# Side-chain swaps in a nanobody against a DinB family protein

The target was a DinB family protein from Phaeodactylibacter sp.

Target sequence: MKTTQLISELQTTVQGIIETVEAEILPLNKAALNWKPAPEAWSILECFEHLNRYNRFYNAELERALARSARPATFQPGWLGNYFVQSISPGNTKPMKTMKHLNPLGSKLGVKVLEEFLAHQRHLLELLGKAKGANLNQRLVKVEILPLLRLKTGDAFRFVVAHEQRHLQQAIRLKGGGADTVDAVDTVDSIDAVDTIDAVDSGQ

Starting nanobody sequence: QVQLQESGGGLVQAGGSLRLSCVASGRTDPPEQTVWFRQAPGKERKFVAAITDSGTGYAESVKGRFTISRDNAKNTVHLQMNSLKPEDTAVYYCHSEYKNTDDDYWGKGTQVTVSS

The two are predicted to dock like this:
């Protein structure tokens, strides 16, 4: 896959996410934004707060990775990257449990959550622009739930965008009355194919 | 052409131990990261343990029972599995990624069966 094609596809997707949030989510009133199909389910705002927690971590990781990157090379998706991307892709309907620090349930949330999310998307577009000058095959991005492991920078971008598509689709279903969505209720972590990691030794 | 070969699987009673090995050939440098995954029948592959220069990490379900280690001189990563339970029954795969390559490598897997 050409690096420029990957970056262009991701930029187009992120721009589409921004446009959908602006057109279909931002105009909703507070009652709609906070509506829940069940006490353990996520509201629209909780979906975006969950994404903000990921964006805070990954946008910082991606910025550090791009600052340390070597010259551009043709991107080759990694197996581990594909594994995480497929696990959290919108097409995967299996319930996923979310780790406690990534679980927005019970937060008191307002419209500032959406403002923060949109700011993160504009930052992500800037990072994708910088990615044109980077070697996306370097394994420089920590996995949030498994910080021992690294993803290729390009796979981390793919993961972040796929995760946003998943929860945007969840949020759009909630807008339509939410009758068929319980994805956040009893959800396992998006990447909780692994249990909590304990480091035995920090590398000495 | 890197090739990974797992060994050390087999049938063991609950409470027993097994030591898995993952031997790499085709390179002389150690991998940047090695991960053990396991796949129970009808299930997806799941993380078990990882080792890098920064240390080791374990799935919660195996913590305290399994130990990952490596011998870089022999290009081998080990998984010591103690206090085995029937739920540990799976095919165990090693997966390695090397610095400055686009390629990742898998072994063919080794069967571990824990009888009750």
């Amino acid at each position: 896959m050409k690096t420029t094609q990957l970056i262009s596809e991701l930029q187009t997707t992120v721009q589409g996410i921004i446009e959908t949030v602006e057109a279909e989510i931002l105009p909703l009133n507070k009652a709609a934004l906070n509506w829940k199909p069940a006490p353990e389910a996520w509201s629209i705002l909780e979906c975006f707060e969950h994404l903000n927690r990921y964006n805070r971590f990954y946008n910082a990781e991606l910025e550090r990775a791009l600052a340390r990157s070597a010259r551009p090379a043709t991107f080759q998706p990694g197996w581990l990257g594909n594994y995480f991307v497929q696990s959290i892709s919108p097409g995967n309907t299996k319930p996923m449990k979310t780790m406690k620090h990534l679980n927005p349930l019970g937060s008191k949330l307002g419209v500032k959550v959406l403002e923060e999310f949109l700011a993160h998307q504009r930052h992500l577009l800037e990072l994708l622009g910088k990615a044109k000058g980077a070697n996306l095959n370097q394994r420089l991005v920590k996995v949030e739930i498994l910080p021992l492991l690294r993803l290729k920078t390009g796979d981390a971008f793919r993961f972040v965008v796929a995760h946003e598509q998943r929860h945007l689709q969840q949020a759009i279903r909630l807008k339509g009355g939410g009758a068929d969505t319980v994805d956040a209720v009893d959800t396992v972590d998006s990447i909780d194919a692994v249990d909590t990691i304990d480091a035995v030794d920090s590398g000495q | 052409q890197v090739q990974l070969q797992e060994s050390g699987g087999g049938l063991v009673q609950a409470g027993g131990s097994l030591r898995l090995s993952c031997v790499a050939s085709g390179r002389t440098d150690p991998p940047e990261q090695t991960v053990w995954f396991r796949q129970a029948p009808g299930k997806e592959r799941k993380f078990v343990a990882a080792i890098t220069d920064s240390g080791t990490g374990y799935a919660e379900s195996v913590k305290g029972r399994f130990t990952i280690s490596r011998d870089n001189a022999k290009n081998t990563v080990h998984l010591q599995m103690n206090s085995l339970k029937p739920e540990d029954t799976a095919v165990y795969y090693c997966h390695s990624e090397y610095k400055n390559t686009d390629d990742d490598y898998w072994g063919k897997g080794t069967q571990v069966t824990v009888s009750s």

All structures and outcomes here are computational predictions, and none has been tested by experiment.

1. Leucine in place of Asp104, in the binder's CDR3, was predicted to be neutral, so the starting design remained the current lead. The aspartate had hydrogen-bonded to the backbone of target Trp79, whereas leucine packed against that residue. Binder His95 also met Trp79, and binder Glu97 gained a hydrogen bond to the backbone of target Leu80. The new contacts may have roughly repaid the lost bond.

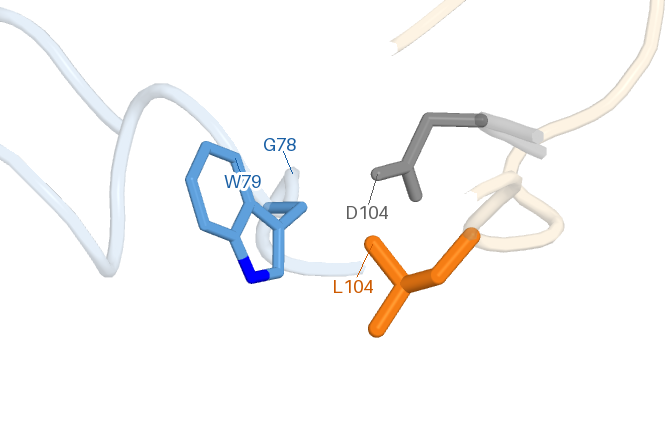
Leucine in place of binder Asp104 near target Gly78 and Trp79, with the old side chain gray, the new one orange and target residues blue. The close-ups each come from a single predicted structure, whose polar contacts are dashed; a bond that most other predictions lack is treated as absent in the text.

2. With valine in place of Gly57, in CDR2, predicted affinity fell. The glycine had only grazed target Leu148, and the variant could not be placed reliably on the target, leaving no new contacts to read. Glycine needs little room and allows backbone shapes that a branched residue resists, so either property could have mattered.

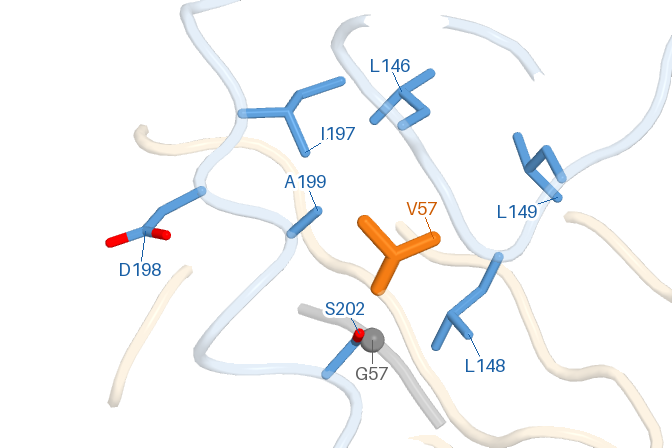
Valine in place of binder Gly57, with target residues including Leu146, Leu148 and Leu149.

3. Tyrosine in place of Glu97, in CDR3, was expected to reduce affinity. The glutamate had lain against target Arg139 and formed a salt bridge with it. No dependable bound arrangement emerged for the variant, so this swap alone could not distinguish the removal of a charge from the addition of a bulky ring.

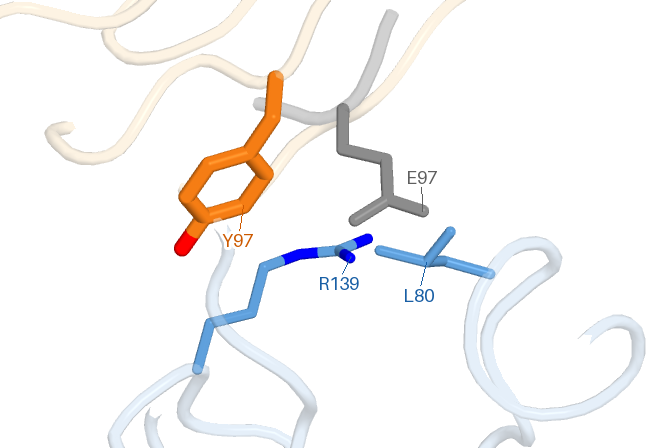
Tyrosine in place of binder Glu97, beside target Leu80 and Arg139.

4. The variant with threonine in place of Glu97 was predicted to bind far more tightly and became the current lead. Threonine gave up the salt bridge but stayed against target Arg139, while binder Asp102 and Asp103 each gained a backbone hydrogen bond to that arginine. The charge at position 97 was evidently dispensable. A short side chain may have let CDR3 close around the arginine in a way that neither glutamate nor tyrosine allowed.

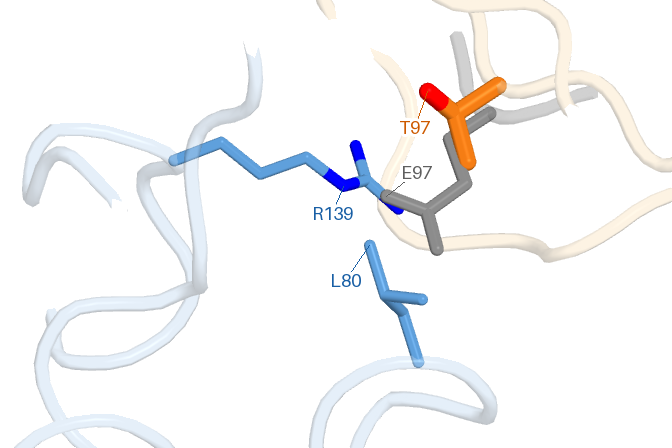
Threonine in place of binder Glu97, beside target Leu80 and Arg139.

5. Glutamine in place of Glu32, in CDR1, together with aspartate in place of Gly55, in CDR2, was expected to hurt binding. Position 32 stayed peripheral, brushing target Arg139 before and both Arg139 and Arg150 afterward. Asp55 pressed on target Leu148, which the glycine had hardly reached, and binder Ser54 lost its packing there. A carboxylate against a hydrocarbon side chain was a plausible cost, though the two swaps were not separated.

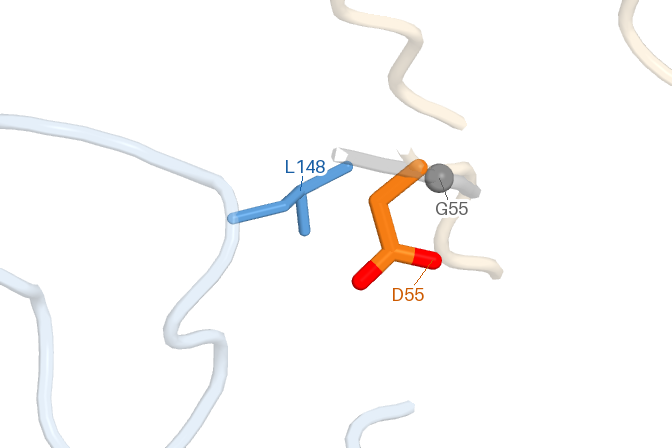
Aspartate in place of binder Gly55, beside target Leu148.

6. Predicted affinity fell sharply with histidine in place of Gly57. The ring packed against target Leu146 and Leu148, both only skimmed by the glycine, and binder Asp104 gained a salt bridge to target Arg139. These added contacts did not explain the decline. Since valine had also fared poorly here, the likelier reading was that CDR2 depended on glycine's small size or backbone freedom.

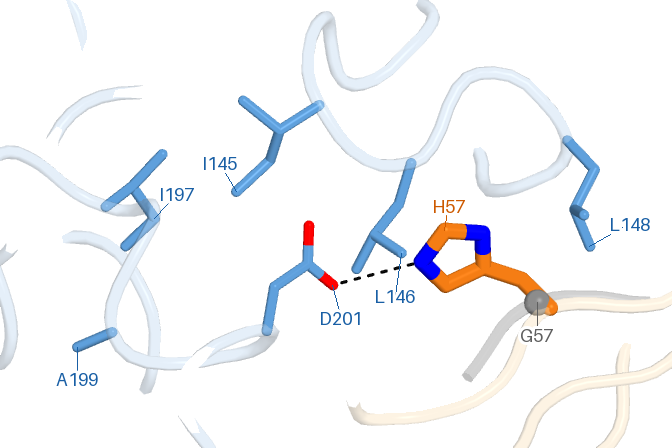
Histidine in place of binder Gly57, with target residues including Ile145, Leu146 and Leu148.

7. Aspartate in place of Gln33, in CDR1, was predicted to be strongly deleterious. Glutamine had rested on target Leu149 and hydrogen-bonded to the backbone of target Arg150. Aspartate kept the packing but lost the bond, probably because it is shorter and lacks an amide to donate hydrogen. Binder Ser54 also came away from target Leu148, while binder Asp104 again formed a salt bridge with target Arg139.

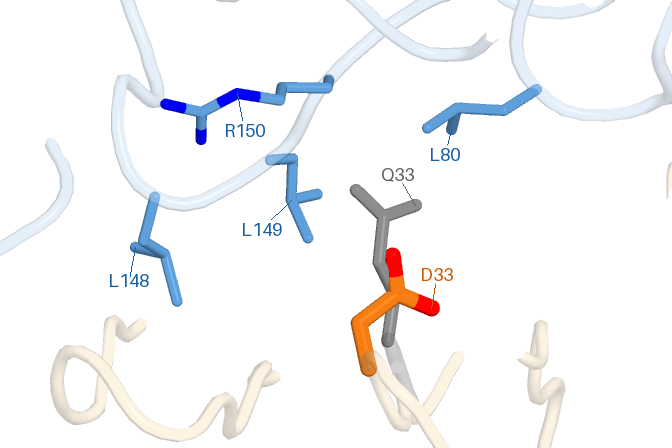
Aspartate in place of binder Gln33, with target Leu80, Leu148, Leu149 and Arg150.

8. Two CDR2 swaps, arginine in place of Ser54 and phenylalanine in place of Tyr58, were together expected to enhance affinity, and both entered the current lead. Arg54 kept serine's contact with target Leu148, added a hydrogen bond to its backbone and lay along target Arg150 despite their like charges. Position 58 traded faint contacts with target Ile197 and Ala199 for one with Val200. The binder also shifted, bringing its Lys46 near target Lys94. Arginine's reach offered the more obvious explanation, but neither swap was tested alone.

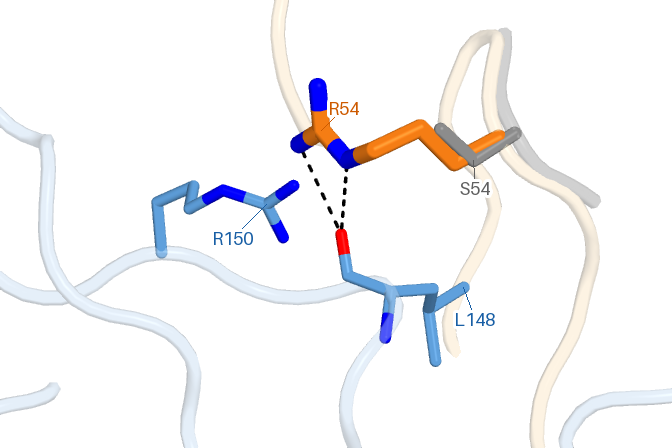
Arginine in place of binder Ser54, beside target Leu148 and Arg150.

9. A variant with leucine in place of Ala50 and valine in place of Thr52, both in CDR2, was predicted to bind much more weakly. The positions still met target Leu149 and Leu148, respectively, but valine had no hydroxyl to keep threonine's hydrogen bond to the Leu148 backbone. The binder moved, its Arg54 lost a bond to the same backbone, and its Gln33 no longer packed against Leu149. New links from binder Glu60 to target Asp192 and from binder Asp104 to target Arg139 apparently did not compensate. Extra bulk, the missing hydroxyl or both could have been responsible.

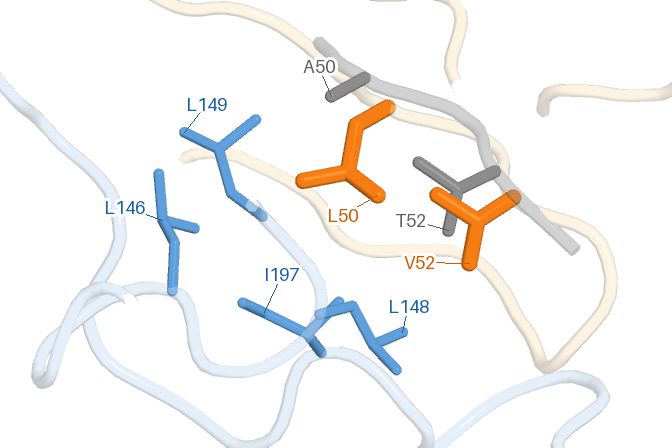
Leucine in place of binder Ala50 and valine in place of binder Thr52, with target Leu146, Leu148, Leu149 and Ile197.

10. Asparagine in place of Phe58, in CDR2, and histidine in place of Asp104, in CDR3, were jointly expected to hurt binding badly. Position 58 remained in glancing contact with target Val200. Asp104 had both packed against target Trp79 and bonded to its backbone, whereas histidine scarcely reached it. As the binder shifted, its Thr52 lost the bond to target Leu148, its Asp102 left target Asn137, and its Lys46 drew away from target Lys94. A looser hold on Trp79 may have contributed, though Asn58 could not be excluded.

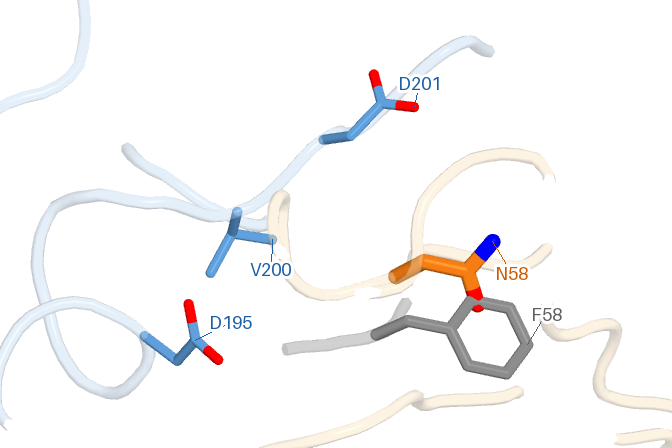
Asparagine in place of binder Phe58, with target Asp195, Val200 and Asp201.

11. Phenylalanine in place of Gln33, in CDR1, was expected to reduce affinity greatly. The variant had no trustworthy placement on the target, so its contacts were unknown. A phenyl ring might suit target Leu149, but it cannot reproduce glutamine's hydrogen bond to the backbone of target Arg150. Taken with the aspartate result, this suggested that the site favored glutamine's combination of length and amide.

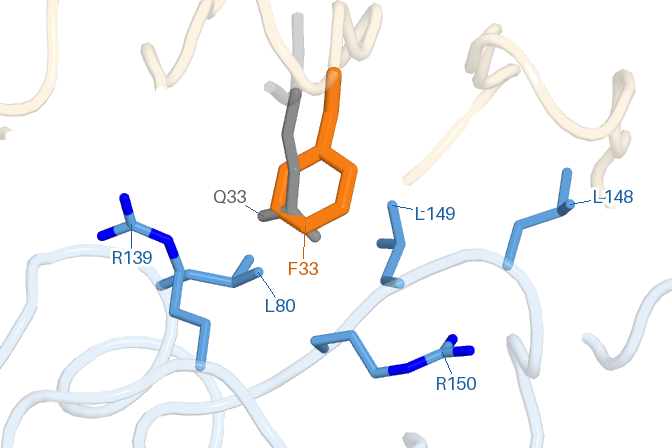
Phenylalanine in place of binder Gln33, with target residues including Leu148, Leu149 and Arg150.

12. With aspartate in place of Thr101, in CDR3, predicted affinity rose, and this variant became the current lead. Both residues hydrogen-bonded to target Arg139 through their own backbone, so the direct contacts did not account for the gain. The binder shifted, and its Lys46 moved away from target Lys94. Relief of that repulsion, or more negative charge on a loop facing an arginine, may have helped.

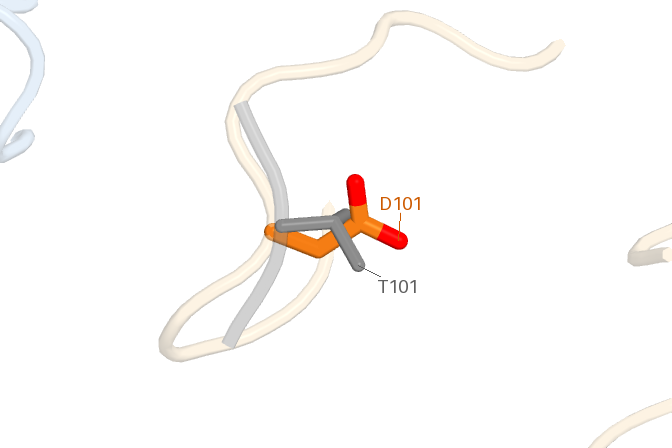
Aspartate in place of binder Thr101, with no target residue near enough to be drawn.

13. Tryptophan in place of Gly55, in CDR2, combined with tyrosine in place of Asp104, in CDR3, was predicted to be highly deleterious. In the current lead, Gly55 lightly touched target Leu148, while Asp104 sat against target Gly78 and Trp79 and bonded to the Trp79 backbone. How the variant would sit was uncertain. Either large ring might have crowded the interface, but there were no reliable contacts to show it.

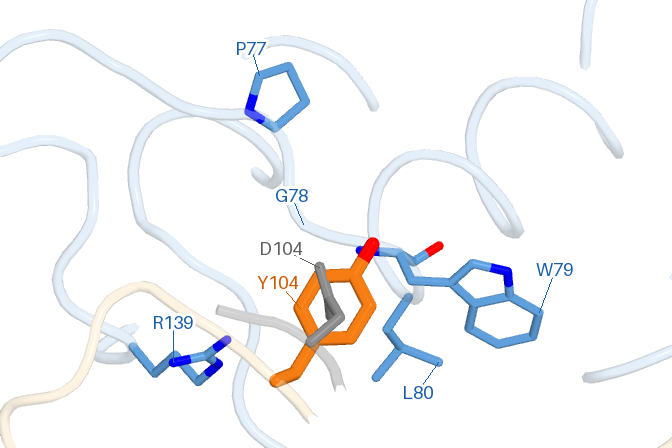
Tyrosine in place of binder Asp104, with target residues including Gly78, Trp79 and Leu80.

14. Arginine in place of Phe58, in CDR2, left predicted affinity essentially unchanged and was not carried forward. Phenylalanine had grazed target Ala193, and arginine made similarly faint contacts with target Asp192, Val194 and Asp195. No salt bridge appeared despite the nearby acids. Tolerance of such different side chains suggested that this position lay at the edge of the interface.

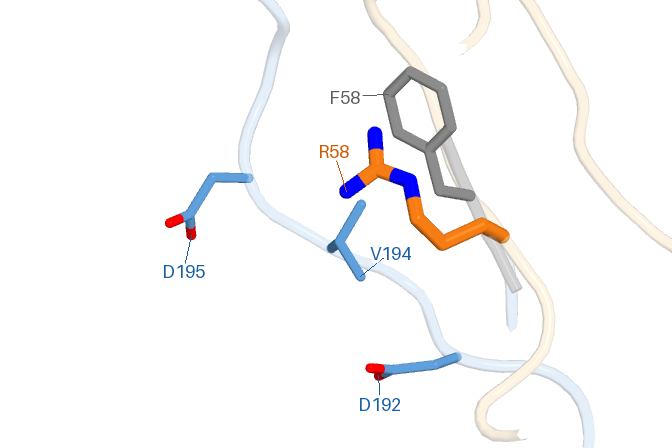
Arginine in place of binder Phe58, with target Asp192, Val194 and Asp195.

15. Glutamate in place of Gly55, in CDR2, gave a variant predicted to bind far more weakly. The new side chain packed against target Leu148, where glycine had made only slight contact. Meanwhile binder Thr52 lost its hydrogen bond to the Leu148 backbone, and binder Phe47 lost both its packing and its backbone hydrogen bond with target Tyr83. This single swap implicated position 55 directly. A need for glycine's compactness or flexibility would also fit the paired variants that carried aspartate or tryptophan here.

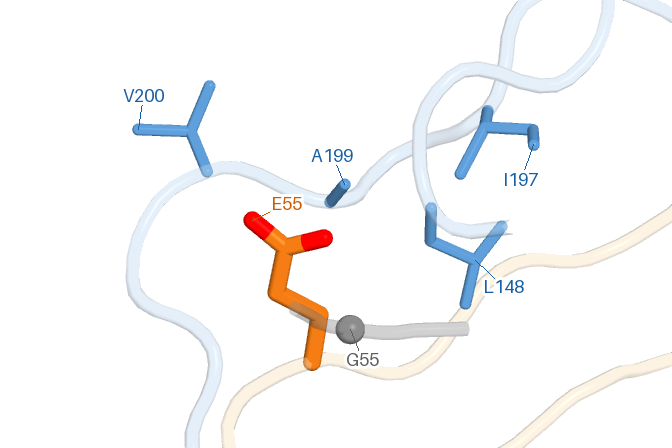
Glutamate in place of binder Gly55, with target Leu148, Ile197, Ala199 and Val200.

16. Serine in place of Thr34, in CDR1, along with glycine in place of Asp103, in CDR3, was predicted to be neutral, and the current lead stood. Neither residue at position 34 had a consistent target contact. Gly103 preserved the hydrogen bond to target Arg139, which came from the binder's backbone and needed no side chain. Elsewhere, binder His95 settled against target Leu80 and binder Lys46 again approached target Lys94, changes that may have offset each other.

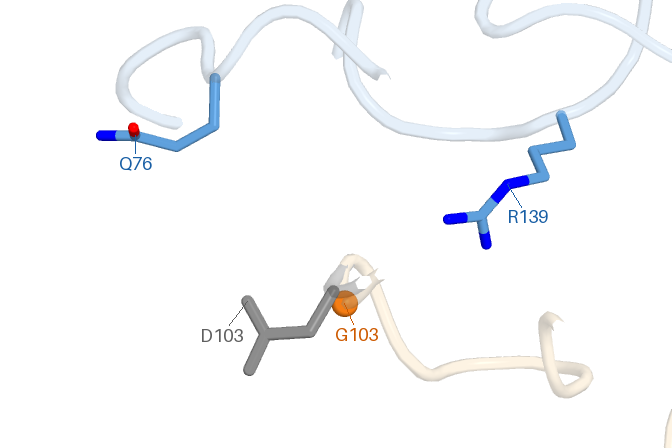
Glycine in place of binder Asp103, with target Gln76 and Arg139.

The best design overall was variant 12, which was predicted to bind far more tightly than the start. It carried arginine in place of Ser54, phenylalanine in place of Tyr58, threonine in place of Glu97 and aspartate in place of Thr101, and its interface was modelled with confidence.

Final nanobody sequence: QVQLQESGGGLVQAGGSLRLSCVASGRTDPPEQTVWFRQAPGKERKFVAAITDRGTGFAESVKGRFTISRDNAKNTVHLQMNSLKPEDTAVYYCHSTYKNDDDDYWGKGTQVTVSS

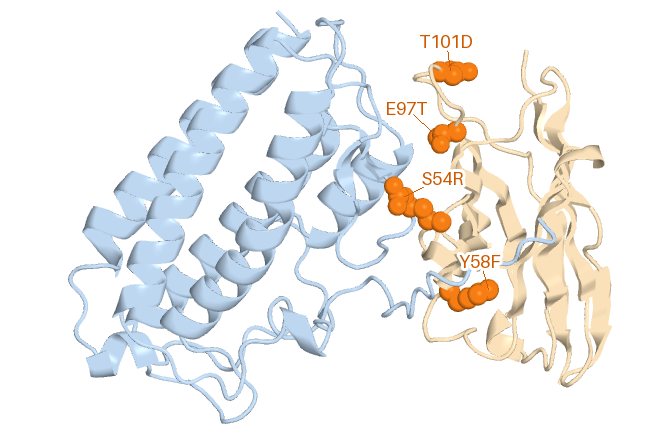
The whole final complex, with the target pale blue, the binder pale orange and the side chains that differ from the start as orange spheres.

The predictions favored a binder that engaged three parts of this target. Around target Arg139, they favored a compact threonine at binder position 97 and backbone hydrogen bonds from binder Tyr98, Asp101, Asp102 and Asp103, with aspartate preferred to threonine at 101. Salt bridges to this arginine were a poor guide: the largest predicted gain removed one, and several much poorer variants acquired one.

Along the target loop from Leu146 to Leu149 and the adjoining Arg150, they favored side chains that combined packing with hydrogen bonds to the target backbone, as binder Gln33 and Thr52 did. Small nonpolar Val35 and Ala50 of the binder covered target Leu149, and the long binder Arg54 lay across target Leu148 and Arg150. At the helical target residues Trp79 and Tyr83, packing came largely from binder framework residues Phe37, Arg45, Phe47 and Trp106, which were never varied. Binder Asp104 joined them, and leucine was tolerated there in the starting design.

The predictions argued against replacing binder Gly55, Gly57 or Gln33, or putting tyrosine at 97. Aromatic residues at 104 and more hydrophobic ones at 50 and 52 were also disfavored, though only in paired swaps. Overall, they favored keeping the CDR2 glycines and the hydrogen bonds involving backbone over adding bulk for the sake of more contact.